Reading a Helical Site on a DUF5082 Protein Through Nanobody Substitutions

D89 is the odd one out at this site: an acidic residue on a helical surface otherwise made mostly of greasy side chains (L8, M11, V90, L92, L93, L101, L104), small ones (G96, A97, G100) and one aromatic, Y99. The target is a DUF5082 domain-containing protein from Lactobacillales, and the binder is a nanobody. What should a binder place against such a surface? Every structure here is modelled, and every verdict on binding comes from a computed interface score, not a laboratory measurement. Each trial changes the parent, meaning the best design so far, and a substitution is carried forward only if the trial yields a new parent. Residues are numbered sequentially along each chain, not by an antibody scheme.

Target sequence: MSNSENILLEMREIKIKKERMQDYVTQLNTKHISSKHVREDRDTTKMSGKKYDEQHEATKTIITTCVDKVKAEKEHAVHELNKKIMAYDVKLLTLGANYGLAVLAEEAEKSKNKEK

Starting nanobody, the first parent: QVQLVESGGGLVQAGGSLRLSCAASGFTISDATLYWYRQAPGKEREWVAAILSDSGVTEYADSVKGRFTISRDNAKNTVYLQMNSLKPEDTAVYYCYVLGDRPYWGQGTQVTVSA

Computed backbone of the complex, before any changes:
């Protein structure tokens, strides 16, 4: 396989990986993450007073903390995916430049051989 | 049918500036990565600059970094190379190149930088 053919194959592989990362970013950005409402108006249990209120607030805190952590993880994943997409873009630029030179060199070799 | 036509070359004194244009037809430049190459007499063709279609990421050869700027105008389907602080070593035929389904080259425009 020629040098230009090898470069072209590598470019195709990188383009596929980039498109997968873009799709993941799109999927992540279309998901909404929000706190569920904690039911504060539930029928009275026989639990009352300070202990009930403290347990209810602890539950709300746990739920809110989990939602915030999931949001932070999503934002981090999108950030890391976008960094990879940019790195793929730079590599595609470099490979495309090298491909153009490889094709020129191969055509020049064909012309030399034809002269002989 | 893909076609690339370079223009804007000419004779300029060292330290001067030129802006090259590459008018494209048969494809939309926003869908492709475009490159500038140059070839001095008796030398191999060398890469100068590139611009990605979507992100607009640019890269430059070390020999022109800081002096040349690649840009595009999607409405005119045209890519530009702004060349500043020109040196006699920049004397070459400048080619526009696009990689579509296959490689496409323009016919080139001559740039001559006098001392």
């Amino acid at each position: 396989m020629s040098n230009s053919e090898n470069i072209l194959l590598e470019m195709r592989e990188i383009k596929i990986k980039k498109e997968r990362m873009q799709d993941y970013v799109t999927q992540l950005n279309t998901k909404h993450i929000s706190s569920k409402h904690v039911r504060e108006d539930r029928d009275t249990t026989k639990m009352s007073g300070k202990k009930y209120d403290e347990q209810h607030e602890a539950t709300k805190t746990i739920i809110t903390t989990c939602v915030d952590k999931v949001k932070a993880e999503k934002e981090h994943a999108v950030h890391e995916l976008n960094k990879k997409i940019m790195a793929y873009d730079v590599k595609l630029l470099t490979l495309g430049a090298n491909y153009g030179l490889a094709v020129l060199a191969e055509e020049a070799e064909k012309s030399k051989n034809k002269e002989k | 049918q893909v076609q690339l036509v370079e223009s804007g070359g000419g004779l300029v004194q060292a330290g001067g500036s030129l802006r090259l244009s590459c008018a494209a037809s048969g494809f939309t430049i926003s869908d492709a990565t475009l490159y500038w190459y140059r070839q001095a007499p008796g030398k191999e063709r060398e890469w100068v600059a590139a611009i990605l279609s979507d992100s607009g990421v640019t890269e430059y050869a070390d020999s022109v970094k800081g002096r040349f700027t690649i840009s595009r105008d999607n409405a005119k389907n045209t890519v530009y190379l702004q060349m500043n602080s020109l040196k006699p070593e920049d004397t070459a035929v400048y080619y526009c190149y696009v990689l579509g389904d296959r490689p496409y080259w323009g016919q080139g425009t001559q740039v001559t930088v006098s001392a």

1. Trial 1: What happens when I51V and L52Y in CDR2 are combined with Y97R in CDR3? Result: predicted affinity decreases sharply, and the parent stays. In the parent, L52 packs against the target's D89 and L93, Y97 packs on G100, and I51 only grazes L93. The variant's placement cannot be modelled with confidence, so its new contacts are unknown. Three substitutions moved together, and none can be singled out.

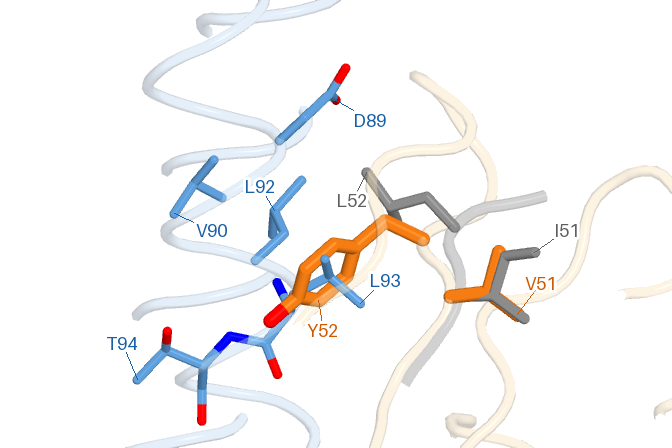
Binder substitutions L52Y and I51V, with old side chains gray, new ones orange and target residues D89, V90, L92, L93 and T94 blue; the variant is laid onto the earlier design's pose. These views use one predicted model apiece and draw its polar contacts as dashes; the text counts only contacts that most of the models share.

2. Trial 2: What does L52D do on its own in CDR2? Result: the predicted effect is strongly negative, so leucine remains. L52 rests on L93 and on the side chain of D89. Although no reliable pose emerges for the variant, a likely reason is that aspartate swaps a greasy side chain for a negative charge in a spot next to the acidic D89.

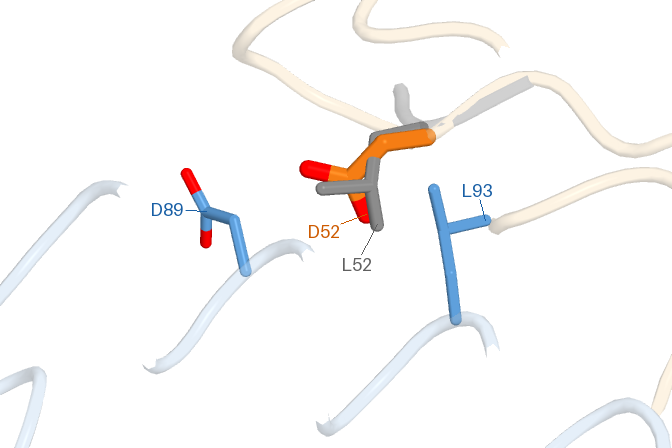
Binder substitution L52D near target residues D89 and L93, with the variant laid onto the earlier design's pose.

3. Trial 3: How does the parent respond to L52S and D54E in CDR2 together with R102K in CDR3? Result: predicted affinity hardly changes, and the parent is kept. S52 still packs on L93 but no longer on D89. E54 forms a salt bridge with the target's K18, yet also sits close to D89, which has the same charge. Elsewhere, T33 gains packing on L93, E59 packs on V90, and S55 hydrogen-bonds to D89. Residue 102 has no steady contact before or after. Perhaps gains and losses roughly cancel.

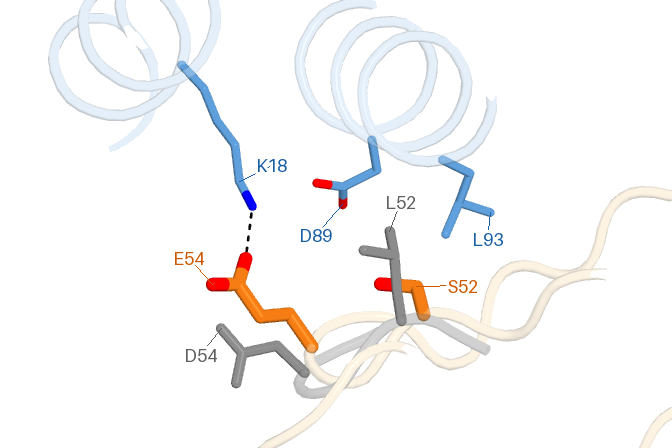
Binder substitutions L52S and D54E near target residues K18, D89 and L93.

4. Trial 4: Can S55I in CDR2 and P103K in CDR3 be introduced together? Result: the predicted effect is strongly negative, and neither is carried forward. In the parent, S55 makes only slight contact with D89, while the binder's P103 packs on the target's Y99 and V103. The model gives no trustworthy placement for the pair. Lysine does bring a charge to a mostly nonpolar patch, but its share of the loss cannot be separated from that of I55.

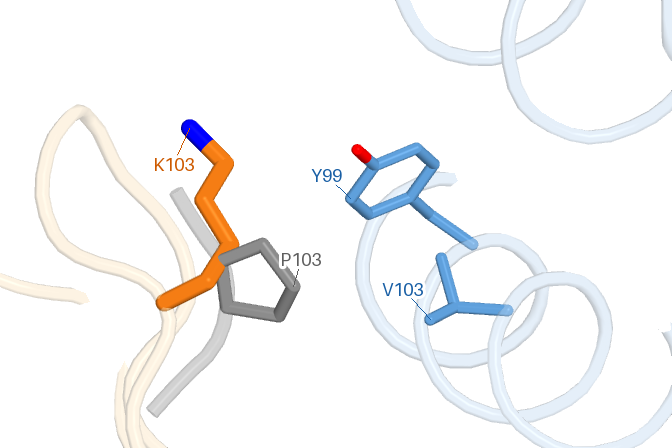
Binder substitution P103K near target residues Y99 and V103, with the variant laid onto the earlier design's pose.

5. Trial 5: What follows from T58M in CDR2 with Y97L and P103Y in CDR3? Result: predicted affinity falls steeply, leaving the parent in place. Y97 had packed on G100 and P103 on Y99 and V103, whereas T58 had no steady partner. With no dependable pose for the variant, the contacts cannot say which of the three changes matters.

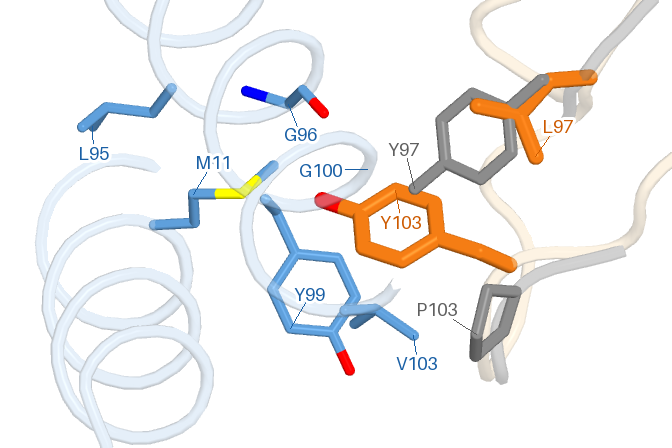
Binder substitutions P103Y and Y97L near target residues M11, L95, G96, Y99, G100 and V103, with the variant laid onto the earlier design's pose.

6. Trial 6: What if Y35L in CDR1 is paired with L99R in CDR3? Result: a large predicted decrease, so both original residues stay. The side chain of Y35 hydrogen-bonds to the backbone of L93 and A97 and packs on L93, G96 and A97. L99 packs on M11 and Y99. Leucine cannot form Y35's side-chain hydrogen bonds, and arginine would bring charge to a greasy contact. Either could contribute, but the variant's pose is uncertain and the two are not separated.

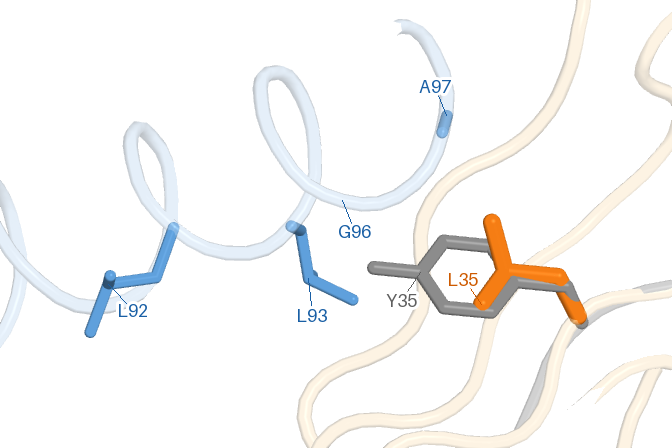
Binder substitution Y35L near target residues L92, L93, G96 and A97, with the variant laid onto the earlier design's pose.

7. Trial 7: What do T33F in CDR1 and T58I in CDR2 do together? Result: predicted affinity increases, and both substitutions enter the new parent. T33 had only brushed L93; F33 packs on M11 and L92. Residue 58 has no steady target contact in either form. S55 now hydrogen-bonds to D89, and V57 packs on it. The larger, nonpolar phenylalanine plausibly suits its greasy neighbors, though a contribution from I58 is not excluded.

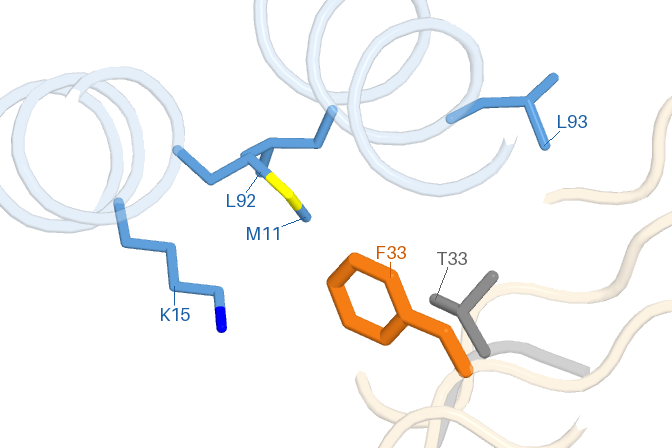
Binder substitution T33F near target residues M11, K15, L92 and L93.

8. Trial 8: Is a small side chain enough at the CDR1 position changed by Y35V? Result: the predicted effect is negative, and tyrosine stays. Y35's hydrogen bonds to the backbone of L93 and A97 disappear, along with its packing on L93, G96 and A97; V35 has no steady contact. F33 gains packing on G96. Valine is probably too small, and it lacks a polar group to replace what tyrosine offered.

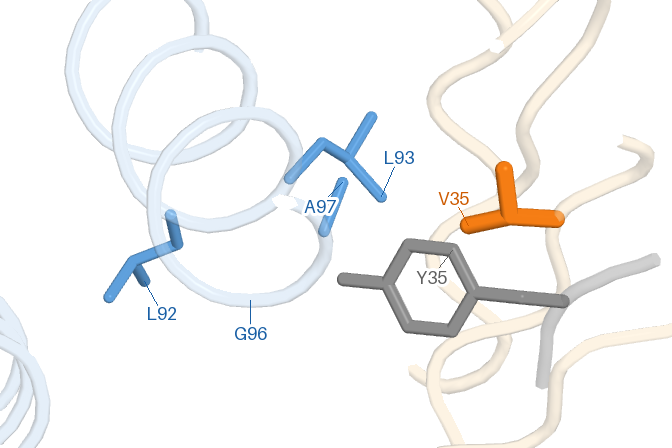
Binder substitution Y35V near target residues L92, L93, G96 and A97.

9. Trial 9: How does the parent take Y35W in CDR1, S55T in CDR2 and Y97K in CDR3? Result: predicted affinity drops heavily, so none is retained. Besides the role of Y35, the parent has S55 hydrogen-bonded to D89, and Y97 both packing on G100 and hydrogen-bonding through its side chain to the backbone of G96 and G100. The variant cannot be placed confidently, and the blame cannot be divided.

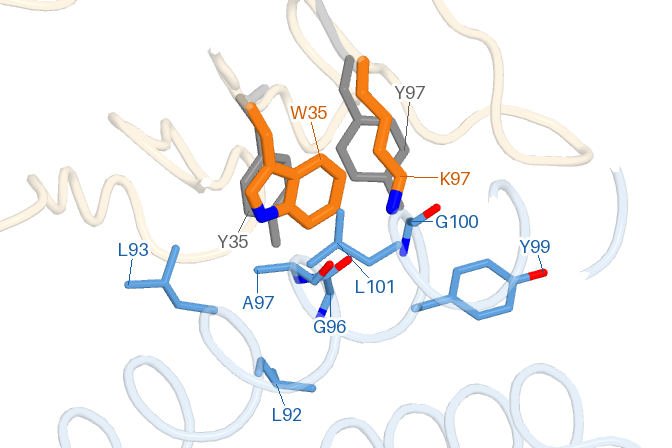
Binder substitutions Y35W and Y97K near target residues L92, L93, G96, A97, Y99, G100 and L101, with the variant laid onto the earlier design's pose.

10. Trial 10: What does P103T alone do in CDR3? Result: the predicted effect is positive, and T103 joins the parent. Threonine keeps the packing on the target's Y99 but gives up that on its V103. S55 also loses its hydrogen bond to D89. The contact list gets shorter, so it does not explain the gain.

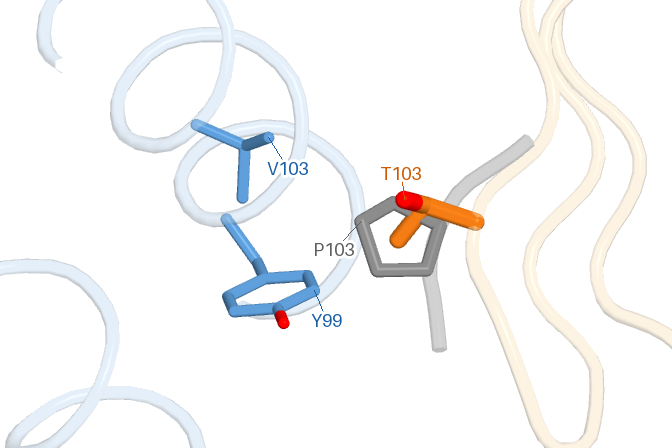
Binder substitution P103T near target residues Y99 and V103.

11. Trial 11: Will CDR2 accept A50L together with L52Q? Result: predicted affinity decreases greatly, and the parent stands. A50 packs on L93, and L52 packs on both L93 and D89. Leucine adds bulk at one position while glutamine adds polarity at the other, but no reliable pose shows which change does the harm.

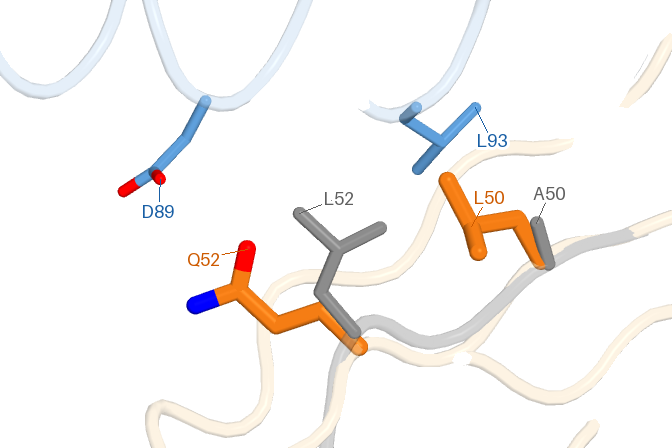
Binder substitutions L52Q and A50L near target residues D89 and L93, with the variant laid onto the earlier design's pose.

12. Trial 12: What does Y35W do when tested by itself in CDR1? Result: predicted affinity decreases, though less severely than in the largest drops, and tyrosine is kept. W35 still packs on L93, G96 and A97 and hydrogen-bonds to the backbone of L93, but not to that of A97. F33 loses M11 and L92. W47 gains packing on L93 and S55 a hydrogen bond to D89, while D54 comes close to D89, like charge to like. Tryptophan's extra bulk may disturb its surroundings.

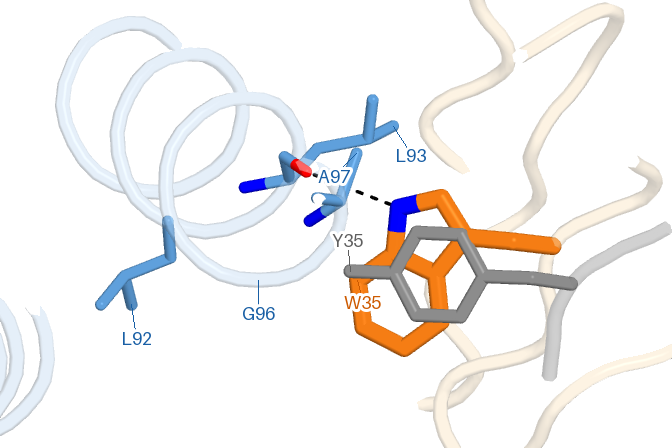
Binder substitution Y35W near target residues L92, L93, G96 and A97.

13. Trial 13: What happens with F33Y and Y35R in CDR1 plus L99E in CDR3? Result: the predicted effect is strongly negative, and the parent is unchanged. F33 packs on M11 and L92, Y35 holds L93, G96 and A97, and L99 packs on M11, G96 and Y99. Two of the newcomers are charged, a poor match for these surroundings in general, but the pose is unreliable and no single cause emerges.

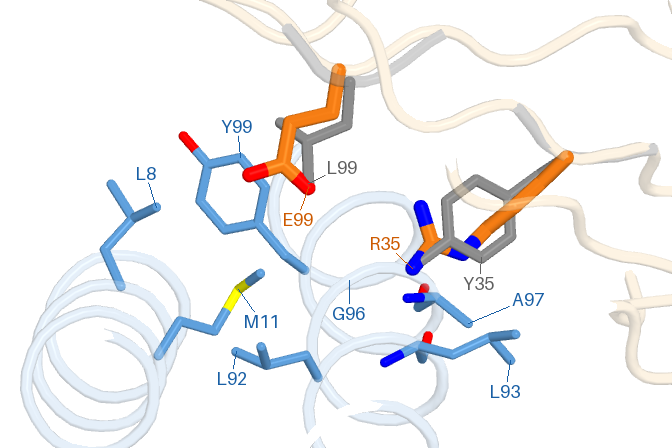
Binder substitutions Y35R and L99E near target residues L8, M11, L92, L93, G96, A97 and Y99, with the variant laid onto the earlier design's pose.

14. Trial 14: How do D54N in CDR2 and Y97F and L99R in CDR3 fare as a group? Result: predicted affinity goes down by a large margin, so the parent persists. D54 had merely grazed K18. Phenylalanine keeps an aromatic ring at 97 but lacks the hydroxyl, so it cannot make the side-chain hydrogen bonds of Y97, while R99 puts a charge where L99 met M11, G96 and Y99. Without a confident pose, these remain only possible causes.

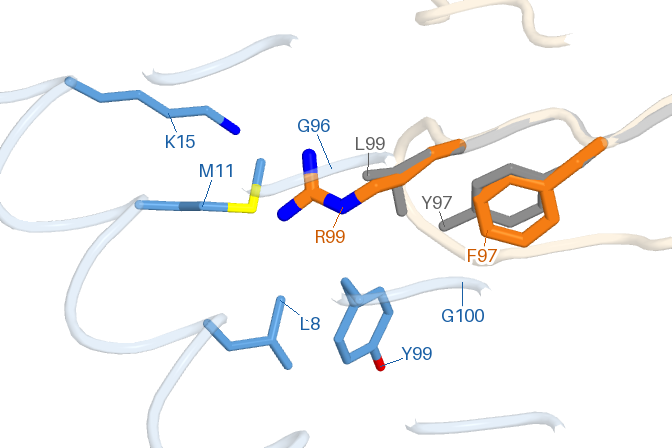
Binder substitutions L99R and Y97F near target residues L8, M11, K15, G96, Y99 and G100, with the variant laid onto the earlier design's pose.

15. Trial 15: What is the effect of V57D alone in CDR2? Result: a large predicted loss of affinity, and valine stays. V57 packs on the side chain of D89. D57 instead lies close to it with the same negative charge, so repulsion is the likely reason.

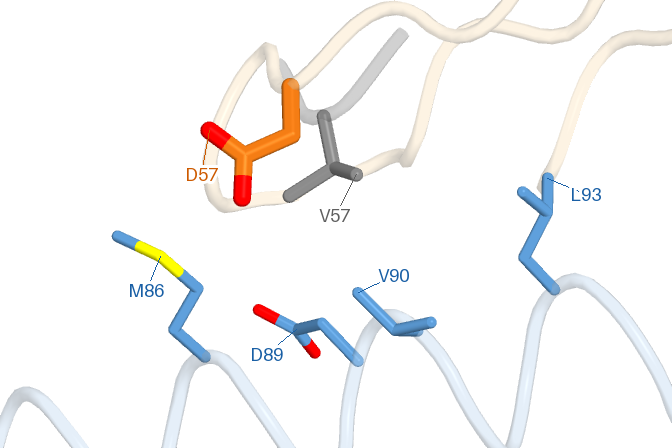
Binder substitution V57D near target residues M86, D89, V90 and L93.

16. Trial 16: Can F33W in CDR1 be combined with A50R and L52V in CDR2? Result: the predicted effect is heavily negative, and all three are dropped. The parent residues pack on M11 and L92 (F33), on L93 (A50), and on D89 and L93 (L52). Arginine is much larger than alanine and charged, which may hurt, but the variant has no dependable pose and its substitutions are not isolated.

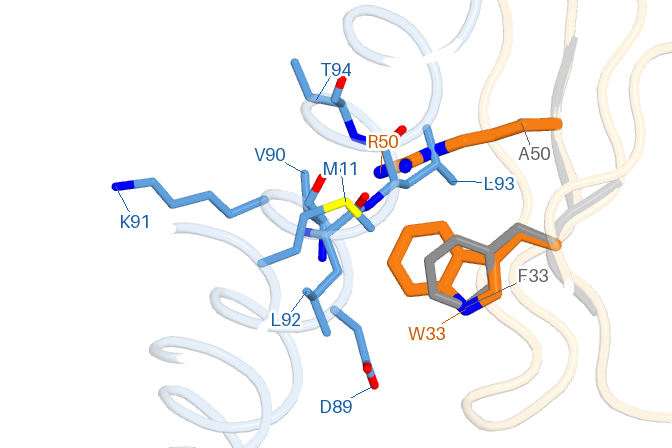
Binder substitutions F33W and A50R near target residues M11, D89, V90, K91, L92, L93 and T94, with the variant laid onto the earlier design's pose.

17. Trial 17: What do two neighboring aromatics, D54W and S55Y, do in CDR2? Result: predicted affinity decreases sharply, and the parent remains. D54 had only touched K18 lightly, and S55 had touched K18 and D89 just as lightly. Neither W54 nor Y55 finds a steady partner. The loss of such slight contacts does not explain so large a drop.

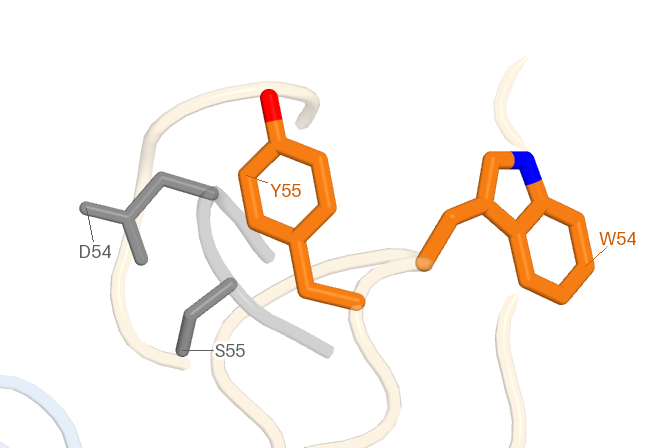
Binder substitutions S55Y and D54W, with the old binder laid onto the new pose; no target residue is close enough to be drawn.

18. Trial 18: What comes of S55G in CDR2 with Y97M and L99F in CDR3? Result: predicted affinity increases, and all three become part of the parent. F99 keeps the contacts of L99 with M11, G96 and Y99 and adds L8. M97 only skims G96 and G100, without tyrosine's hydrogen bonds, and G55 has no steady contact. F33 gains packing on L93, and V57 on V90 and L93. The larger greasy surface of F99 may help, but the three substitutions are not separated.

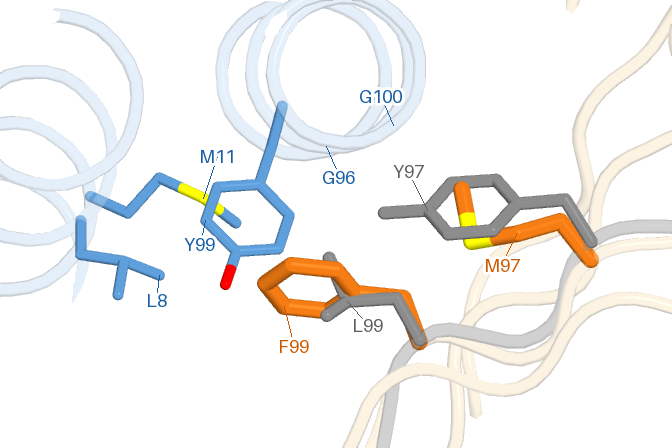
Binder substitutions L99F and Y97M near target residues L8, M11, G96, Y99 and G100.

The last parent is the overall best. It carries T33F, S55G, T58I, Y97M, L99F and P103T, and is predicted to bind far better than the start, with moderate confidence in its modelled interface.

Final nanobody: QVQLVESGGGLVQAGGSLRLSCAASGFTISDAFLYWYRQAPGKEREWVAAILSDGGVIEYADSVKGRFTISRDNAKNTVYLQMNSLKPEDTAVYYCMVFGDRTYWGQGTQVTVSA

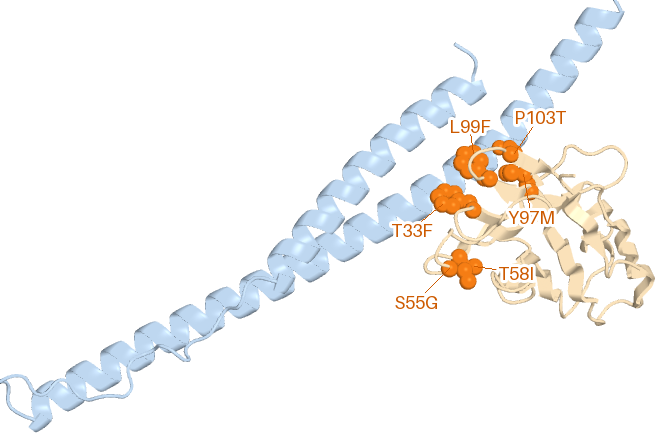
The whole final complex, with the target pale blue, the binder pale orange, and the side chains that differ from the start shown as orange spheres.

What does this target want from a binder? The predictions favor a mostly nonpolar surface with a few well-placed polar groups. Position 35 is the clearest case: tyrosine is favored, since valine and tryptophan each lower predicted affinity when tested alone. Y37 also hydrogen-bonds to the backbone of A97, while W47, R45 and W105 pack along A97, G100 and L104; these framework positions were never varied.

Around L93 and D89, the predictions favor leucine at 52 and valine at 57. Aspartate fails at both when tested alone, so added negative charge beside D89 is best avoided. Serine at 52 was tolerated in one group. Alanine at 50 packs on L93, and its larger replacements appeared only in losing groups.

Phenylalanine is favored at 33 and 99, where it meets L92 and L93, and L8, M11, G96 and Y99, respectively. Both arrived alongside other substitutions, so the support is indirect. Charged residues at 99 look risky, but never failed alone. Threonine at 103 has direct support, though its contacts do not say why. Methionine at 97 and glycine at 55 belong to a winning group without individual proof.

One caution remains: the hydrogen bond between S55 and D89 comes and goes without tracking predicted affinity, so adding contacts is not a goal in itself.